# Fitting a nanobody to a helix, loop and strand of an SDR oxidoreductase

This site poses a problem of mixed chemistry: an acidic helix runs through a short loop into a strand, with lysines nearby and backbone groups available for hydrogen bonding. A binder has to accommodate both kinds of charge and compensate for the water it displaces from polar atoms.

The target is an SDR family NAD(P)-dependent oxidoreductase from Enterobacter hormaechei, possibly just one domain of it, and the binder is a 120-residue nanobody. Every structure and binding outcome here is a model's prediction, with none measured in the laboratory.

Target sequence: MSHSERNIIITGAGSGIGAAAARAFSESGDRVHLFDLSQERLDDVAAQLKTVKTYQVDVTDAQRIRETIESIEKEVS

Starting nanobody: DVQLVESGGGLVQPGGSLRLSCAASGDTSGINIMGWYRQAPGKQRELVATIRGDSRTLYADSVKGRFTISRDNAKNTVYLQMNSLRPEDTAVYYCNAKVRRSGNGLEPYWGQGTLVTVSS

Numbering is sequential along each chain and follows no antibody scheme. In the starting model, the binder's CDR2 loop faces the acidic helix, its framework meets the target's loop, and CDR3 reaches across both helix and strand. Each variant is compared with the parent sequence, meaning the best design up to that point.

## L106F

What happens when the binder's Leu106, in CDR3, becomes phenylalanine?

Result: The variant underperforms in silico by a wide margin. Leu106 rests against the target's Asp43 while its backbone hydrogen-bonds to Thr54, linking helix and strand. With phenylalanine, the model finds no reliable binding arrangement. The ring may fit poorly in a space that suits leucine.

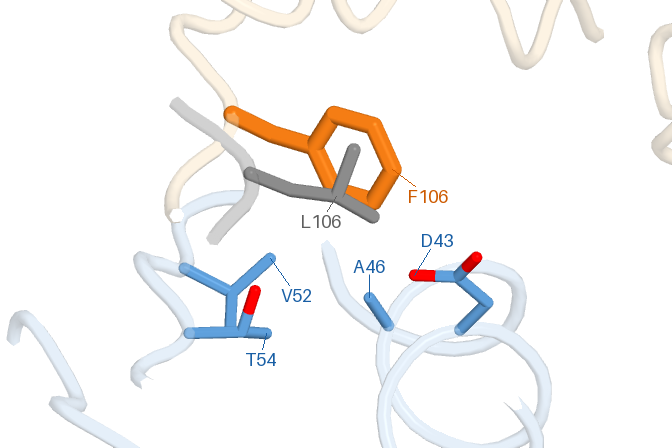
L106F near target Asp43, Ala46, Val52 and Thr54, with the old side chain gray, the new one orange and target residues blue. Throughout, dashed lines are the polar contacts of just the one model drawn; only those that persist from model to model count as bonds in the text.

## N104T

Can threonine stand in for Asn104 in the binder's CDR3?

Result: This variant is expected to be a weaker binder. Asn104 lies against the target's Gln39 and Gln56 and hydrogen-bonds to both. Threonine still touches Gln56, but loses Gln39 and the hydrogen bonds. An amide offers both a donor and an acceptor, which probably suits these glutamines better than a hydroxyl of shorter reach.

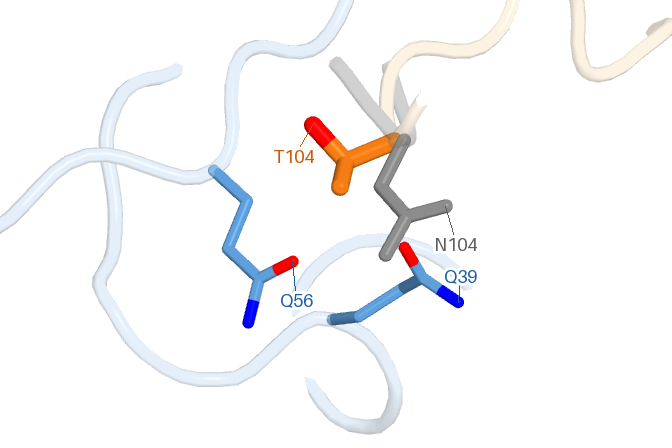
N104T with target Gln39 and Gln56.

## K98R

How does arginine compare with the binder's Lys98, near the base of CDR3?

Result: The variant falls far below the parent sequence in silico. Lys98 nestles against the target's Ala46 and Val52 and donates a hydrogen bond to the backbone of Leu49. Arginine keeps the charge, yet yields no dependable model of the complex. Its broad guanidinium group may be too large where the helix turns toward the strand.

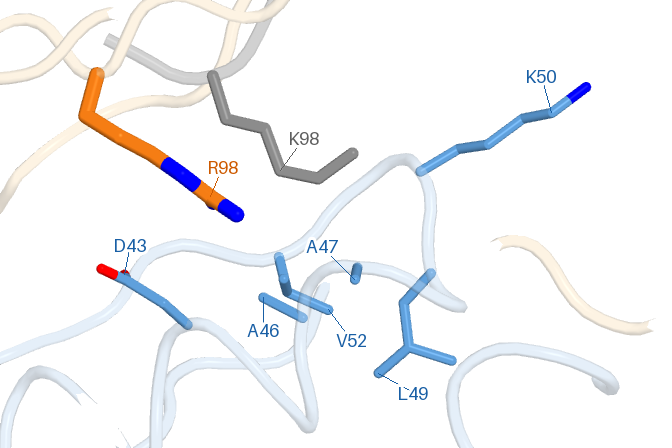
K98R among target Asp43, Ala46, Leu49 and Val52.

## G105L

What follows from giving the binder's Gly105, in CDR3, a leucine side chain?

Result: A much weaker binder is expected. Gly105 only grazes the target's Thr54 and Tyr55, and with leucine the binder's placement becomes uncertain. Light contact need not mean spare room: glycine may permit a backbone shape that positions its neighbours, Asn104 and Leu106.

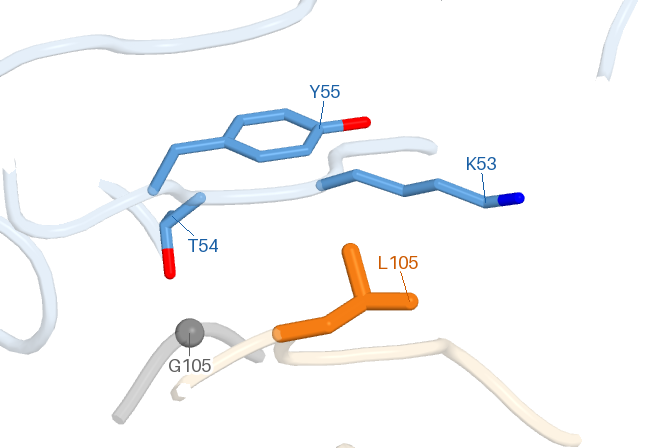
G105L beside target Lys53, Thr54 and Tyr55.

## G105Y

How does tyrosine fare at the same CDR3 position?

Result: It underperforms heavily in silico. Glycine's faint contact with the target's Thr54 and Tyr55 gives way to a complex too uncertain to interpret. Since aliphatic and aromatic replacements behave alike, added bulk or lost backbone freedom is the likely cause.

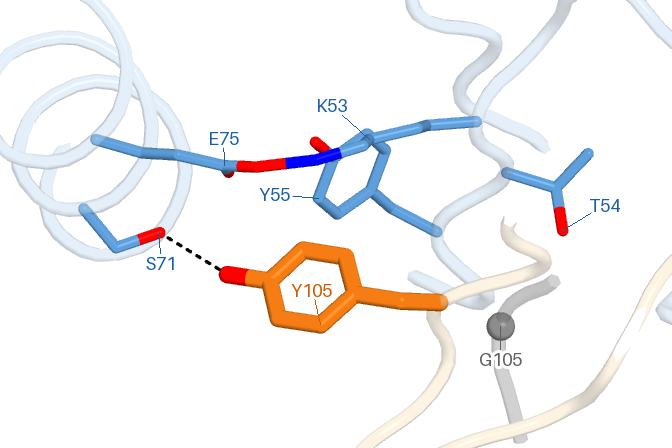
G105Y with target Lys53, Thr54, Tyr55 and Glu75.

## R101Y

What does replacing the binder's Arg101 with tyrosine do in CDR3?

Result: The variant outperforms the parent sequence in silico. Arg101 places a positive charge close to the target's positive Lys53. Tyrosine instead lies against that lysine and hydrogen-bonds to the backbone of Thr54. Relief of repulsion, the new contacts or both could account for the gain. R101Y is carried forward into the parent sequence.

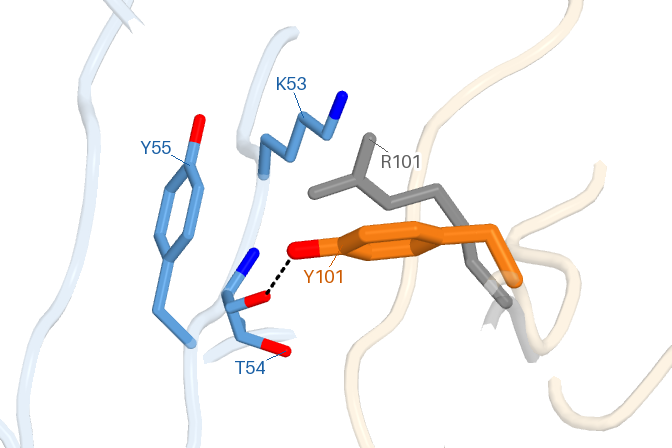
R101Y next to target Lys53, Thr54 and Tyr55.

## G105L alongside Tyr101

How does leucine at binder position 105 behave with Tyr101 in place?

Result: The variant is expected to bind far more weakly than the updated parent sequence. Gly105 now brushes only the target's Thr54, and leucine again leaves the model without a trustworthy arrangement. The preference for glycine thus appears to hold with either residue at 101.

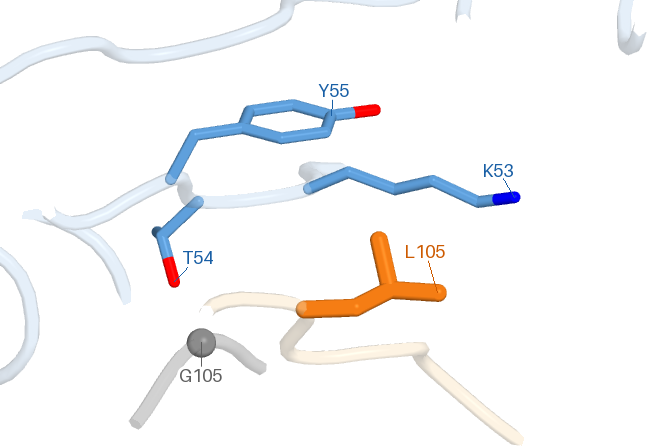
G105L in the Tyr101 background, with target Lys53, Thr54 and Tyr55.

## N104D

Can aspartate take the place of the binder's Asn104?

Result: In silico, the variant underperforms severely. Asparagine hydrogen-bonds to the target's Gln39 and Gln56, whereas the aspartate variant cannot be placed with confidence. Aspartate has nearly the same shape, so the lost donor group or the added negative charge is the probable difficulty.

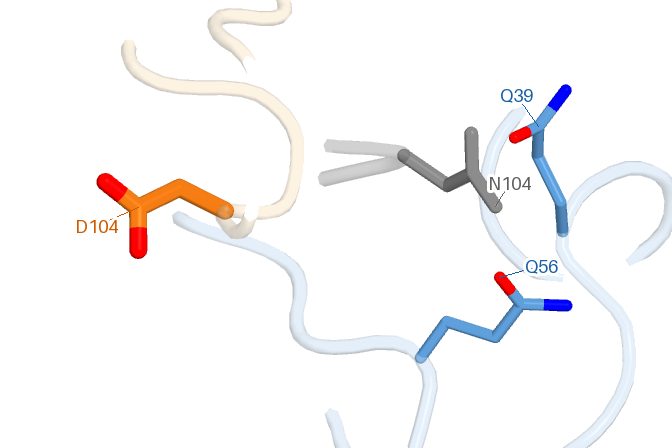
N104D laid onto the earlier design's pose, with target Gln39 and Gln56.

## N104S

What about serine at binder position 104?

Result: This change is expected to give a far weaker binder. No reliable complex emerges to replace asparagine's pairing with the target's Gln39 and Gln56. Serine may simply be too short. Taken with threonine and aspartate, it suggests that this position needs both the reach and the chemistry of a neutral amide.

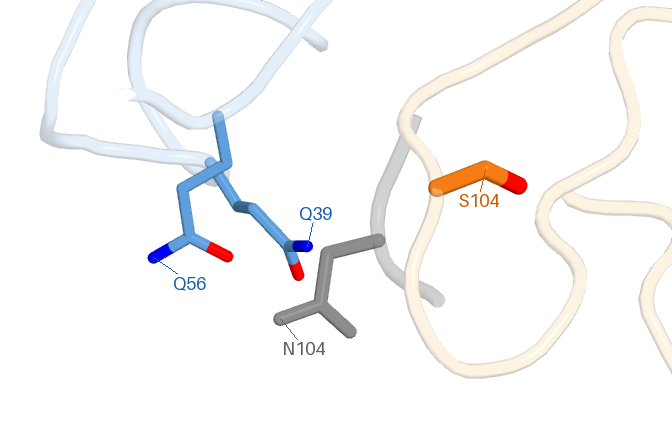
N104S with target Gln39 and Gln56.

## Y101E

What happens when the binder's Tyr101 becomes glutamate?

Result: The variant greatly underperforms the parent sequence in silico. Tyrosine's contact with the target's Lys53 and its hydrogen bond to Thr54 disappear, and glutamate finds no lasting partner. Opposite charges do not guarantee a salt bridge. The binder's Glu107 already pairs with Lys53 and sits near the target's Glu75, so further negative charge may be unwelcome.

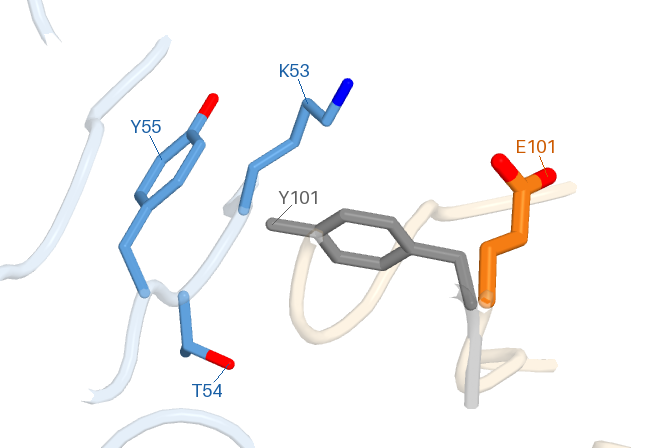
Y101E near target Lys53, Thr54 and Tyr55.

## L106M

Can methionine substitute for the binder's Leu106?

Result: The variant is expected to be a much weaker binder. Leucine touches the target's Asp43 and bonds to Thr54 through its backbone, but methionine gives no dependable binding geometry. As with phenylalanine, hydrophobicity alone is insufficient, which suggests that leucine's branched shape matters.

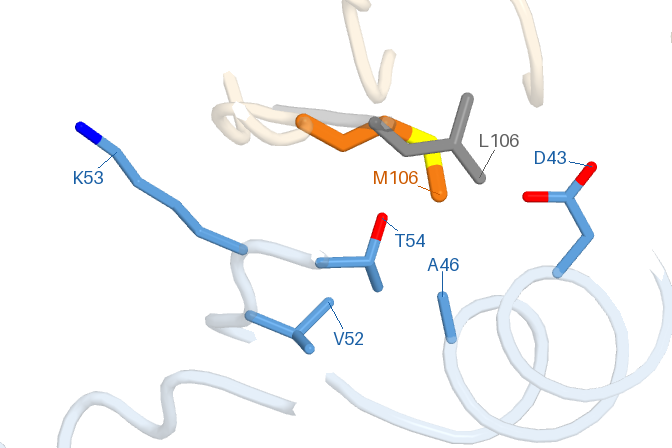
L106M among target Asp43, Ala46, Val52 and Thr54.

## R100N

How does asparagine compare with Arg100 in the binder's CDR3?

Result: It underperforms by a large margin in silico. Arg100 lies along the target's Gln39 and forms a salt bridge with Asp43. With the shorter, neutral asparagine, the binder's position is unresolved. This end of the helix probably calls for length and positive charge, though the variant removes both at once.

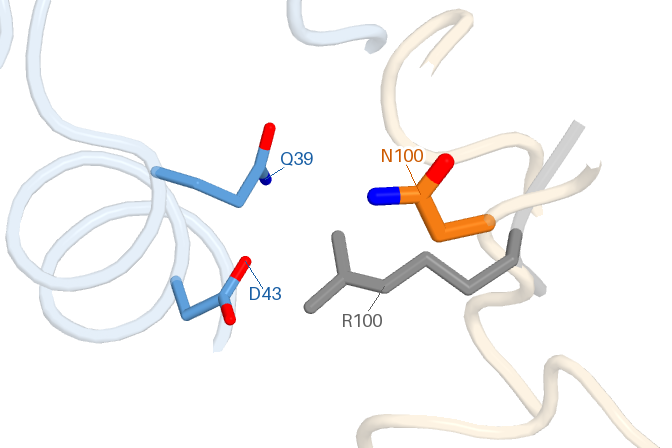
R100N with target Gln39 and Asp43.

## P108S

What is the effect of serine in place of the binder's Pro108, toward the end of CDR3?

Result: The variant is expected to be a stronger binder. Proline touches the target's Thr51 and Val52 but has no backbone NH to donate. Serine stays against Thr51, hydrogen-bonds to the backbone of Lys50 and Val52, and pairs with Val52 backbone to backbone. Satisfying these main-chain groups plausibly explains the gain.

Elsewhere, the binder's Leu47 gains contact with target Gln48, while its Ile33 loses target Ala46. P108S joins R101Y in the parent sequence.

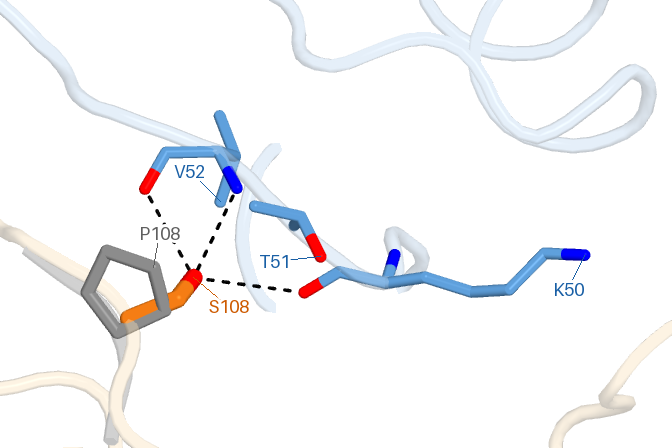
P108S beside target Lys50, Thr51 and Val52.

## R56K

Can lysine stand in for Arg56 in the binder's CDR2?

Result: The variant sharply underperforms in silico. Lysine keeps the salt bridge to the target's Asp44, so the local contact does not explain the drop. Elsewhere, the binder's Leu47, Arg52 and Ser108 lose their packing against target Gln48, Asp44 and Thr51, respectively, while its Ile33 regains Ala46. Arginine may help hold the whole binder at a favorable angle.

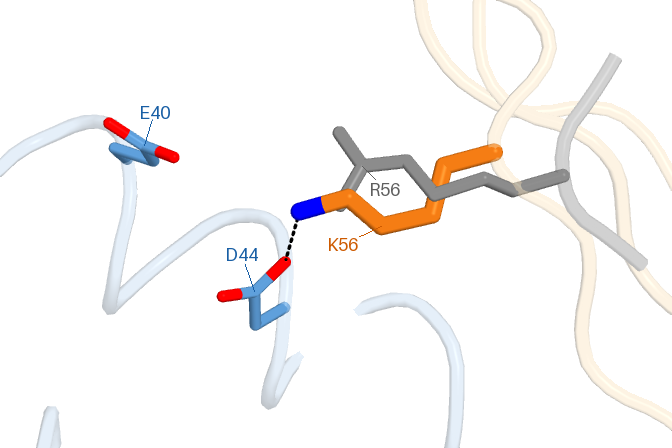
R56K with target Glu40 and Asp44.

## R52D

What follows from turning the binder's Arg52, in CDR2, into aspartate?

Result: A far weaker binder is expected. Arg52 leans against the target's Asp44 and forms a salt bridge with it, while aspartate makes no consistent contact. The binder also loses Arg56's salt bridge to Asp44, along with Tyr37's packing against Leu49 and Leu47's against Gln48. Its Asn96 gains a hydrogen bond to the backbone of target Lys50. Repulsion from the acidic helix probably unsettles the wider interface.

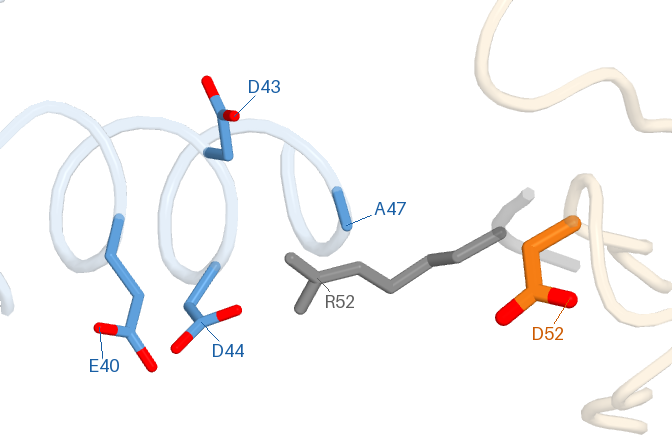
R52D facing target Glu40, Asp43, Asp44 and Ala47.

## Y101T

How does threonine compare with the binder's Tyr101?

Result: The variant performs about the same in silico. Threonine only skims the target's Lys53 and lacks tyrosine's hydrogen bond to Thr54, so those contacts seem dispensable in this background. Both neutral residues do well where arginine and glutamate fare worse, suggesting that the gain from R101Y comes mainly from removing charge. The parent sequence keeps Tyr101.

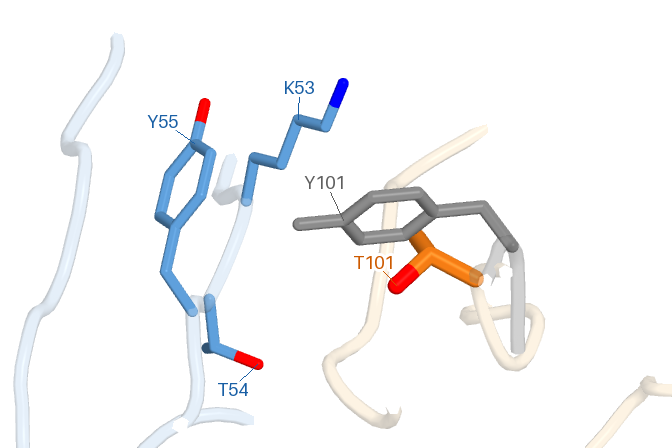
Y101T near target Lys53, Thr54 and Tyr55.

## The best design

The best design carries R101Y and P108S. It far outperforms the starting nanobody in silico, and its interface is predicted with confidence.

Final sequence: DVQLVESGGGLVQPGGSLRLSCAASGDTSGINIMGWYRQAPGKQRELVATIRGDSRTLYADSVKGRFTISRDNAKNTVYLQMNSLRPEDTAVYYCNAKVRYSGNGLESYWGQGTLVTVSS

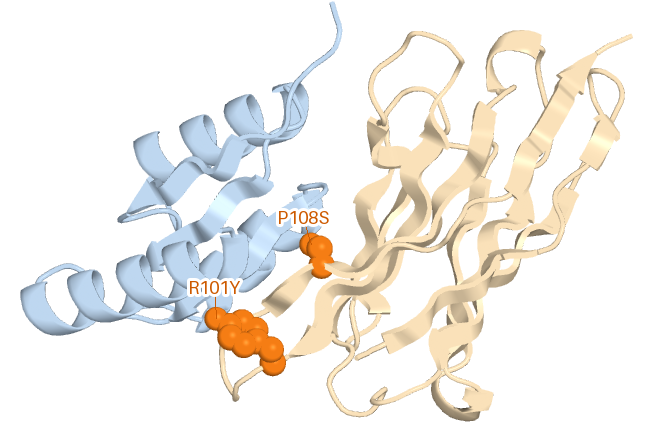
The whole final complex, with the target pale blue, the binder pale orange and the side chains changed by R101Y and P108S as orange spheres.

## What this target wants from a binder

Along the acidic helix, the predictions favor arginine at binder positions 52 and 56, facing target Asp44, and at 100, facing Asp43. Where the helix turns into the loop, they favor lysine at 98. The binder's framework residues Tyr37, Arg45, Leu47 and Trp110 cover target Gln48 through Thr51, although their importance is untested.

Along the strand, the predictions favor a neutral residue such as tyrosine or threonine at binder position 101, asparagine at 104, glycine at 105 and leucine at 106. At 108 they favor serine, which supplies the hydrogen-bond donors that proline lacks.

They argue against charge at 101, acids at 52 or 104, bulk at 105 and a short neutral residue at 100. They also disfavor the seemingly conservative changes K98R, R56K and L106M, which suggests that side-chain shape matters here even when charge or hydrophobicity is preserved.